# Reading an Antibody Interface on an HPt Domain, One Substitution at a Time

The surface covered by the binder is a largely helical face of the target, an HPt domain-containing protein from Bacteroidia. It mixes tryptophan and leucine side chains with many charged ones, both acidic and basic, and a short loop lies at one edge. HPt domains pass phosphoryl groups along bacterial signalling chains. The binder is an antibody Fv, a heavy variable domain (H:) paired with a light one (L:). Structures and effects alike were computed, the effect of each substitution being inferred from how a structure prediction model rated the interface; nothing was measured.

Target sequence: MLAEIKKQFYNDTLRELEGINGKLSAEELPVNEHAVIAEKIFTISHQISGTGPMLGFNSSSVLSRKLEKTFYHIRSGEREITPQLLWQTKRAIEAIIKAISEENSQKEF

Starting design: VH: EVQLVESGGGVVQPGRSLRLSCAASEFTFSSYYMHWVRQAPGKGLEWVALIWSDGSRKYYADSVKGRFTISRDNSKNTLYLQMNSLRAEDTAVYYCARSSIRAGRTSGGMDVWGQGTTVTVSS VL: EIVMTQSPAFMSATPGDKVNISCKASQDILIYANWYQQKPGEAAIFIIQESSTLLPGISPRFSGSGYGTDFTLTINNIESEDAAYYFCLQSFSPPLTFGGGTKVEIK

Binder residues carry the prefix H: or L: and are numbered sequentially along each chain, not by an antibody scheme. Target residues carry no prefix.

In the starting model, the heavy chain covered the Ser25 to Glu27 stretch and Trp87. H:Trp52 packed on Ser25, H:Ser56 on Glu27 and H:Tyr59 on Trp87, while H:Thr106 touched Trp87, Arg91 and Glu94. The light chain lay along the helix bearing Arg91 and Ala95, with L:Asp28 in a salt bridge to Lys66. This design was the first reference.

## 1. L:tyrosine 32 to histidine

The predicted grip of the L:tyrosine 32 to histidine design on the target loosened by a wide margin, and the reference stayed as it was. In CDR-L1, L:Tyr32 had packed on Arg91 and Ala95, its side chain hydrogen-bonding to the backbone of both. The model could not place the histidine reliably, so its contacts are unknown. One possible reason is that histidine is more polar and can carry a positive charge, an awkward match for Arg91.

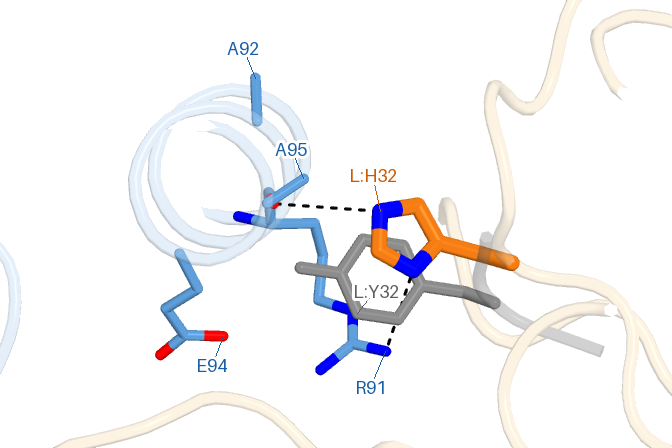
L:tyrosine 32 to histidine, with the old side chain in gray, the new one in orange, and target residues Arg91, Ala92, Glu94 and Ala95 in blue. Only one of the repeated predictions is pictured each time, with dashes for its possible hydrogen bonds; the discussion ignores those that don't recur across predictions.

## 2. L:leucine 30 to isoleucine with L:tyrosine 32 to asparagine

It was binding to the target that was assessed for this double CDR-L1 design, which was predicted to bind far less strongly than the reference. The reference was kept. L:Leu30 had packed on Leu63 and Ala92, beside L:Tyr32 on Arg91 and Ala95. Neither new side chain was placed with confidence. Asparagine is smaller and more polar than tyrosine, which may have mattered more than the mild leucine-to-isoleucine swap, but the pair cannot be separated.

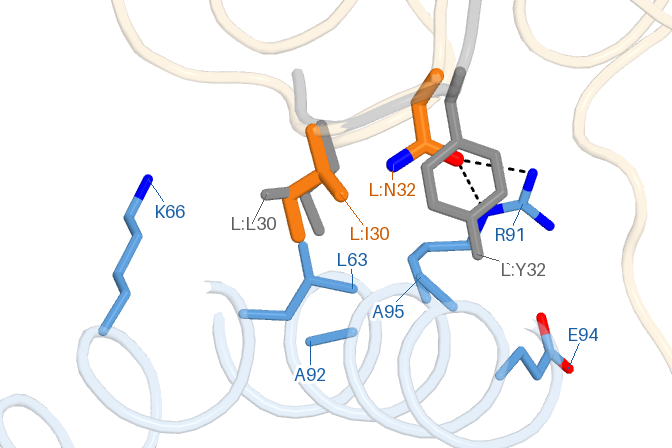
L:leucine 30 to isoleucine and L:tyrosine 32 to asparagine, beside target residues Leu63, Lys66, Arg91, Ala92, Glu94 and Ala95.

## 3. H:leucine 50 to arginine

The H:leucine 50 to arginine substitution seemed, in the model, to hurt badly, so the reference did not change. H:Leu50, in CDR-H2, made only a faint contact with Trp87. No trustworthy position emerged for the arginine. The likely problem is a charged side chain where a greasy one had sat near a tryptophan.

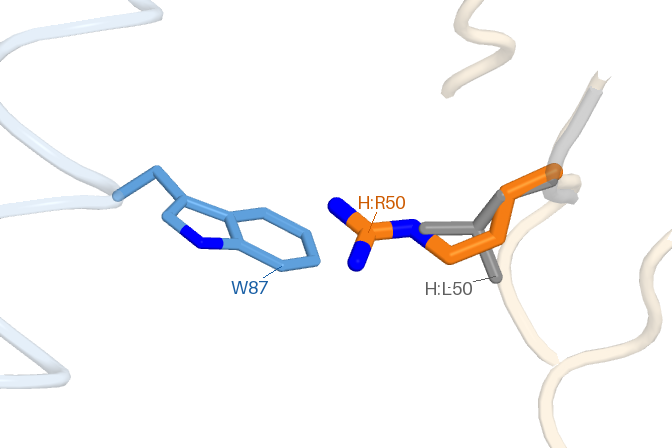
H:leucine 50 to arginine near target residue Trp87, with the variant laid onto the earlier design's pose.

## 4. L:leucine 30 to tryptophan

The predicted grip of the L:leucine 30 to tryptophan design on the target neither tightened nor loosened to any real extent, and the reference was retained. Leucine had packed on Leu63 and Ala92. The larger tryptophan kept both and also reached Lys66, Leu67, Ala95 and Ile96. The contacts do not explain why this broader coverage brought no predicted gain.

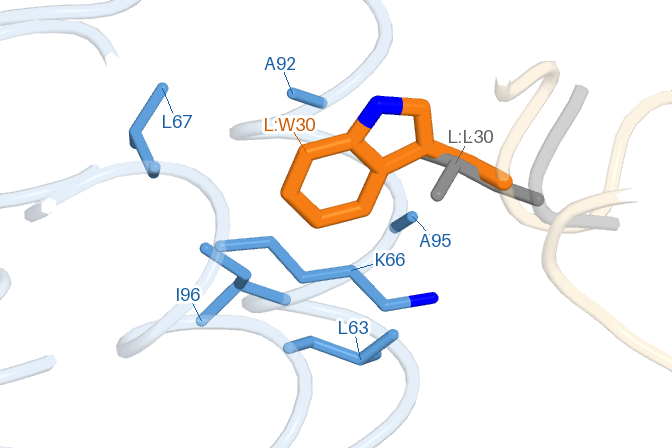
L:leucine 30 to tryptophan, among target residues Leu63, Lys66, Leu67, Ala92, Ala95 and Ile96.

## 5. L:phenylalanine 92 to leucine with L:leucine 96 to phenylalanine

It was binding to the target that was assessed for this double CDR-L3 design, and the prediction was that it bound far less strongly than the reference, which stood. L:Phe92 had packed on Gln88 and Arg91 while its backbone hydrogen-bonded to Trp87. L:Leu96 had no steady contact with the target. Both new residues were left without a dependable position. Losing the aromatic ring at 92 may have contributed, but the change at 96 could equally be responsible.

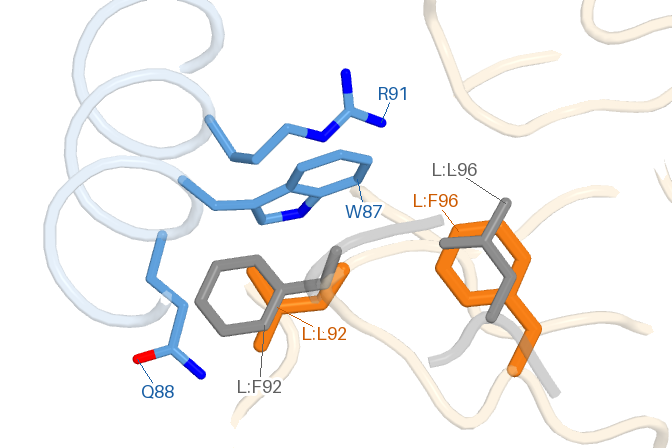
L:phenylalanine 92 to leucine and L:leucine 96 to phenylalanine, with target residues Trp87, Gln88 and Arg91.

## 6. H:glycine 108 to leucine with L:phenylalanine 92 to serine

This pair of substitutions seemed, by prediction, to hurt severely, and the reference was unchanged. H:Gly108, in CDR-H3, had only brushed Arg91, whereas L:Phe92 packed on Gln88 and Arg91. The model settled on no reliable arrangement for either replacement. Serine is small and polar and cannot supply phenylalanine's aromatic surface, but the bulk added at H:108 is an equally open explanation.

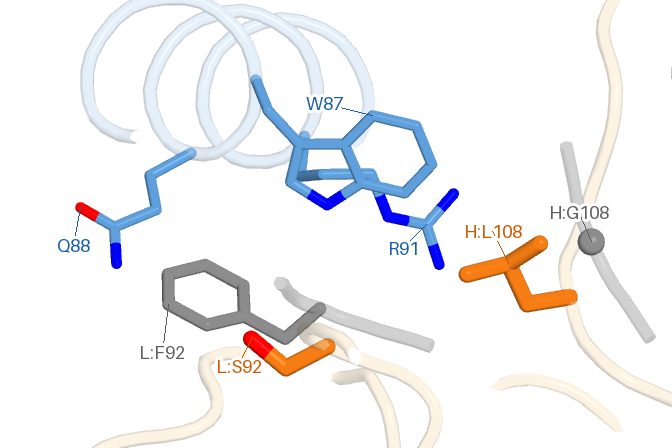
L:phenylalanine 92 to serine and H:glycine 108 to leucine, with target residues Trp87, Gln88 and Arg91.

## 7. L:leucine 96 to valine

The predicted grip of the L:leucine 96 to valine design on the target loosened, plainly though less drastically than in the earlier failures, and the reference remained in place. L:Leu96 had no steady target contact to lose, and the valine could not be positioned with confidence. The contacts therefore leave this result unexplained. It does show that a residue away from the target can still matter to the prediction.

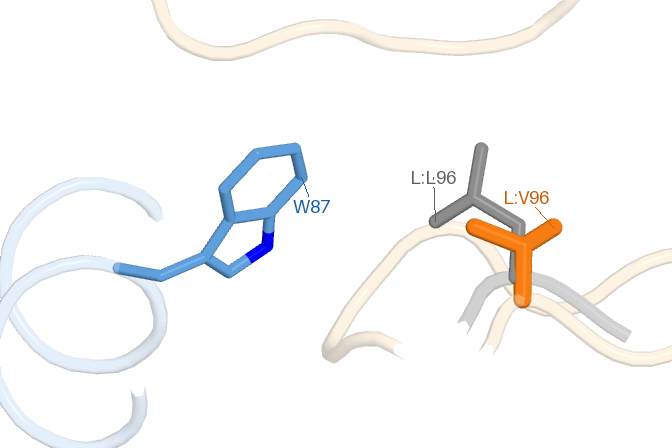
L:leucine 96 to valine, with target residue Trp87.

## 8. H:serine 56 to lysine with L:proline 94 to valine

It was binding to the target that was assessed for this design, and it was predicted to bind more strongly than the reference, so it became the new one. In CDR-H2, H:Ser56 had packed on Glu27; the lysine made only a light contact there. In CDR-L3, L:Pro94 had packed on Trp87 and bonded through its backbone to Gln84; the valine packed on both residues without that bond. Positive charge near Glu27 is a plausible benefit, but the two substitutions were never tested apart.

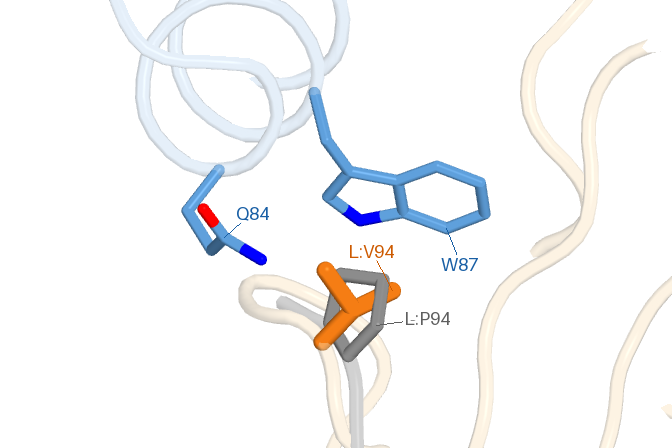
L:proline 94 to valine, with target residues Gln84 and Trp87.

## 9. H:aspartate 54 to lysine

The H:aspartate 54 to lysine substitution seemed to help a great deal in the model, and the design was carried forward as the reference. H:Asp54, in CDR-H2, had placed its negative charge close to that of Glu27. The lysine packed on Glu27 and hydrogen-bonded to it through its backbone, as H:Ser53 and H:Lys56 now did too. Replacing repulsion between like charges with attraction probably accounts for much of the gain.

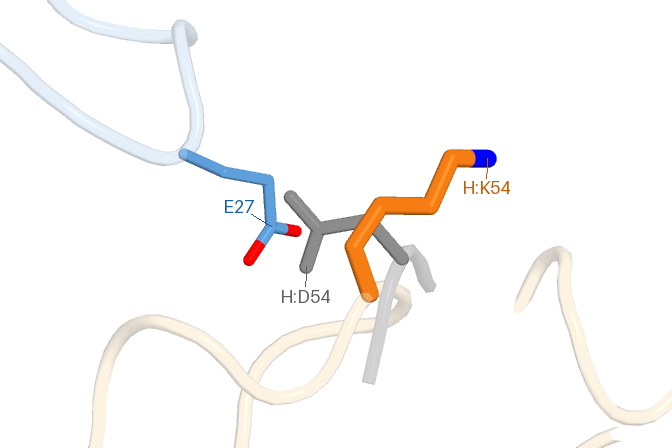
H:aspartate 54 to lysine, with target residue Glu27.

## 10. L:serine 91 to aspartate

The predicted grip of the L:serine 91 to aspartate design on the target tightened, and this design became the reference. In CDR-L3, L:Ser91 had hydrogen-bonded to Arg91 and, through its backbone, to Trp87. The aspartate kept the backbone bonds to both and added a salt bridge with Arg91. Opposite charges offer a simple reason for the gain, which came even though H:Thr106 lost some of its contacts.

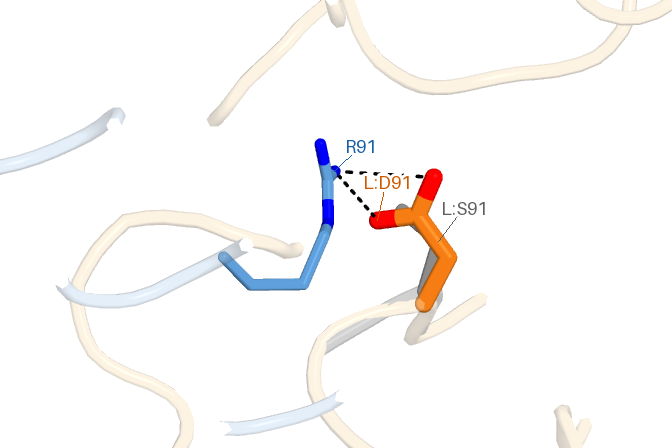
L:serine 91 to aspartate, with target residue Arg91.

## 11. H:serine 53 to arginine with L:tyrosine 32 to valine

It was binding to the target that was assessed for this design, which was predicted to bind about as strongly as the reference. No replacement was made. In CDR-H2, H:Arg53 preserved the backbone hydrogen bond to Glu27 that H:Ser53 had made. In CDR-L1, L:Val32 only grazed Arg91 and Ala95 and lost the tyrosine's hydrogen bonds. Valine's nonpolar character may have made it tolerable here, though the arginine or shifts elsewhere could have masked a cost.

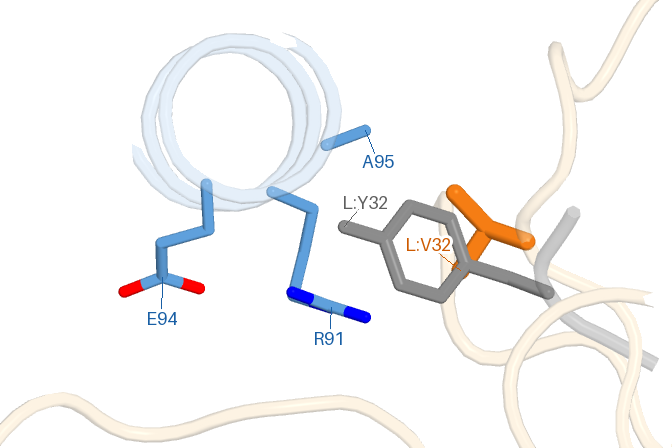
L:tyrosine 32 to valine, with target residues Arg91, Glu94 and Ala95.

## 12. L:leucine 30 to asparagine

The L:leucine 30 to asparagine substitution seemed, in the prediction, to hurt, and the reference was kept. Leucine had packed on Leu63 and Ala92, while asparagine only skimmed Leu63 and Ala95. New backbone hydrogen bonds from H:Gly104 and H:Thr106 did not make up for it. A polar side chain is probably a poor partner for this greasy patch.

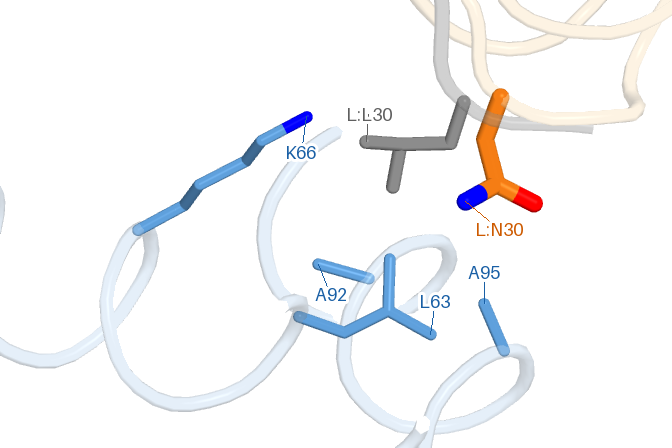
L:leucine 30 to asparagine, with target residues Leu63, Lys66, Ala92 and Ala95.

## 13. H:leucine 50 to valine

The predicted grip of the H:leucine 50 to valine design on the target neither tightened nor loosened appreciably, and the reference held. Both side chains packed on Trp87. Valine is smaller but still nonpolar, which probably explains why the swap was tolerated.

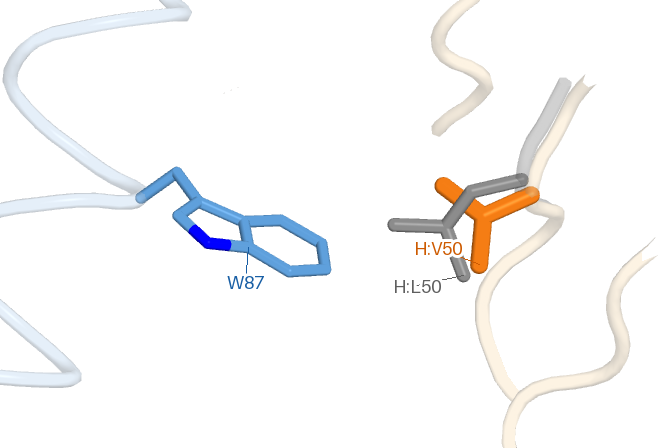
H:leucine 50 to valine, with target residue Trp87.

## 14. L:threonine 53 to arginine

It was binding to the target that was assessed for the L:threonine 53 to arginine design, and the prediction put it about level with the reference, which was not replaced. L:Thr53, in CDR-L2, had made only a slight contact with Lys98, and the arginine made no steady one. Two positive charges have little reason to pair, and there was little contact to lose.

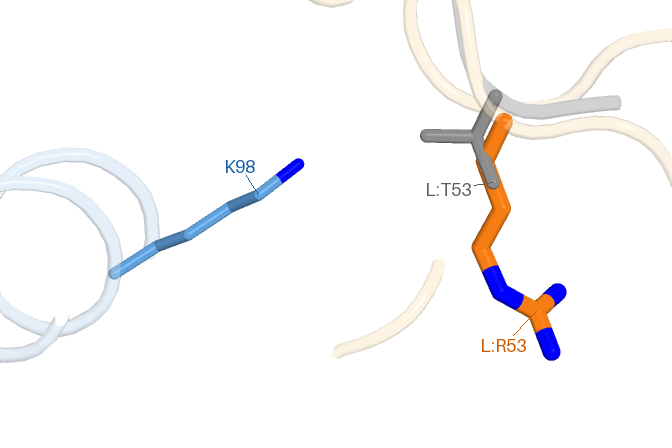
L:threonine 53 to arginine, with target residue Lys98.

## 15. H:arginine 57 to asparagine

The H:arginine 57 to asparagine substitution seemed to do next to nothing in the model, and the reference stayed. In CDR-H2, the arginine side chain had hydrogen-bonded to the backbone of Ala26 and Glu27. The asparagine gave up those bonds but still packed on Glu27 and bonded to it through its own backbone. That retained contact may be why so little changed.

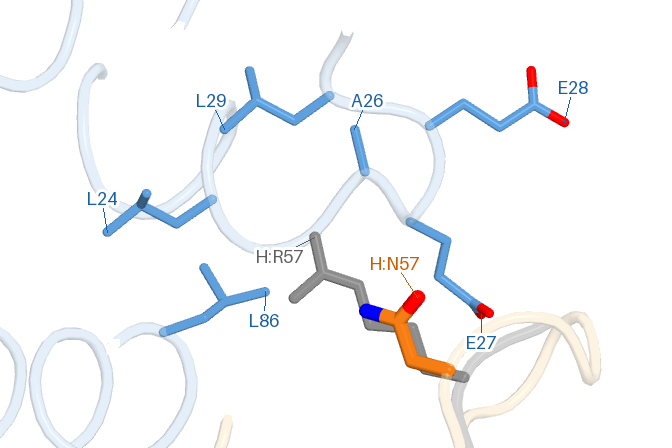
H:arginine 57 to asparagine, with target residues Leu24, Ala26, Glu27, Glu28, Leu29 and Leu86.

## 16. H:tryptophan 52 to phenylalanine with H:threonine 106 to tyrosine

The predicted grip of this design on the target tightened, and it replaced the reference. In CDR-H2, H:Trp52 had packed on Ser25, Glu27 and Trp87; the phenylalanine kept Ser25 and Trp87. In CDR-H3, H:Thr106 had hydrogen-bonded to Glu94, whereas the tyrosine packed on Trp87 and Arg91. Added aromatic surface at H:106 could explain the gain, but neither substitution was tried alone.

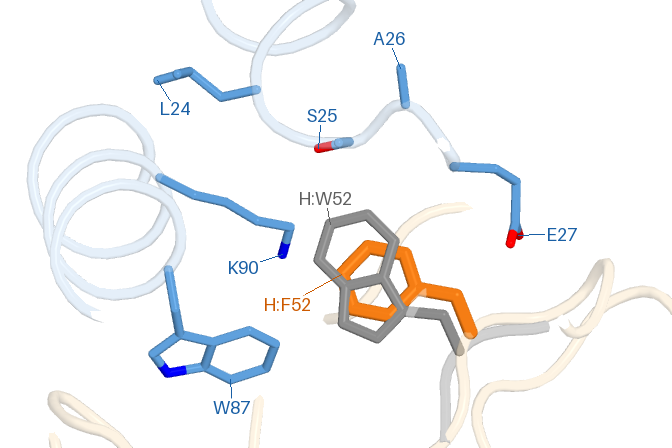
H:tryptophan 52 to phenylalanine, with target residues Leu24, Ser25, Ala26, Glu27, Trp87 and Lys90.

## The final design

The design from trial 16 was the overall best, predicted to bind far more strongly than the starting one. It carries H:Phe52, H:Lys54, H:Lys56, H:Tyr106, L:Asp91 and L:Val94.

Final design: VH: EVQLVESGGGVVQPGRSLRLSCAASEFTFSSYYMHWVRQAPGKGLEWVALIFSKGKRKYYADSVKGRFTISRDNSKNTLYLQMNSLRAEDTAVYYCARSSIRAGRYSGGMDVWGQGTTVTVSS VL: EIVMTQSPAFMSATPGDKVNISCKASQDILIYANWYQQKPGEAAIFIIQESSTLLPGISPRFSGSGYGTDFTLTINNIESEDAAYYFCLQDFSVPLTFGGGTKVEIK

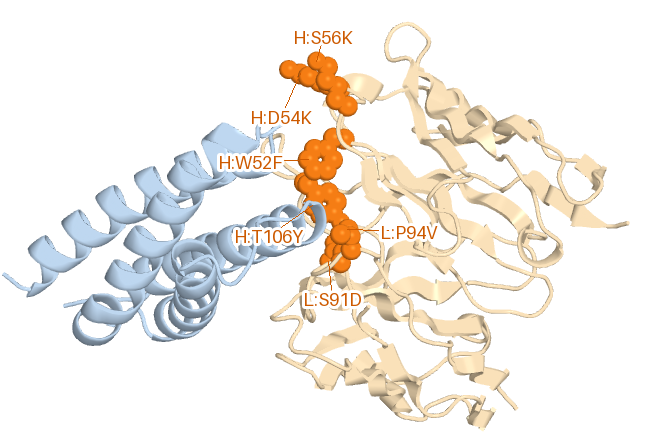
The whole final complex, with the target in pale blue, the binder in pale orange, and side chains that differ from the start as orange spheres.

## What this target wants from a binder

The predictions favor matching charge at two places. Near Glu27, CDR-H2 should be positive: lysine at H:54 gave a large predicted gain on its own, and lysine at H:56 arrived in a favorable pair. Opposite Arg91, an acidic residue at L:91 helped. Acidic side chains beside Glu27 are best avoided.

Around Trp87, nonpolar and aromatic side chains are favored. H:50 accepted leucine or valine but not arginine. Phenylalanine at H:52, tyrosine at H:106 and valine at L:94 all sit in the best design, though each came with a partner and earns no separate credit. Phenylalanine at L:92 is worth keeping, since both designs lacking it fared far worse, again with other changes present.

Against Leu63 and Ala92, L:30 favors a nonpolar residue: asparagine hurt, and tryptophan brought no gain over leucine. At L:32, tyrosine is the safe choice; histidine hurt badly, while valine was tolerated alongside another substitution. L:96 should remain leucine, for reasons the contacts do not show. H:57 and L:53 appear more forgiving, at least for the single replacement tried at each.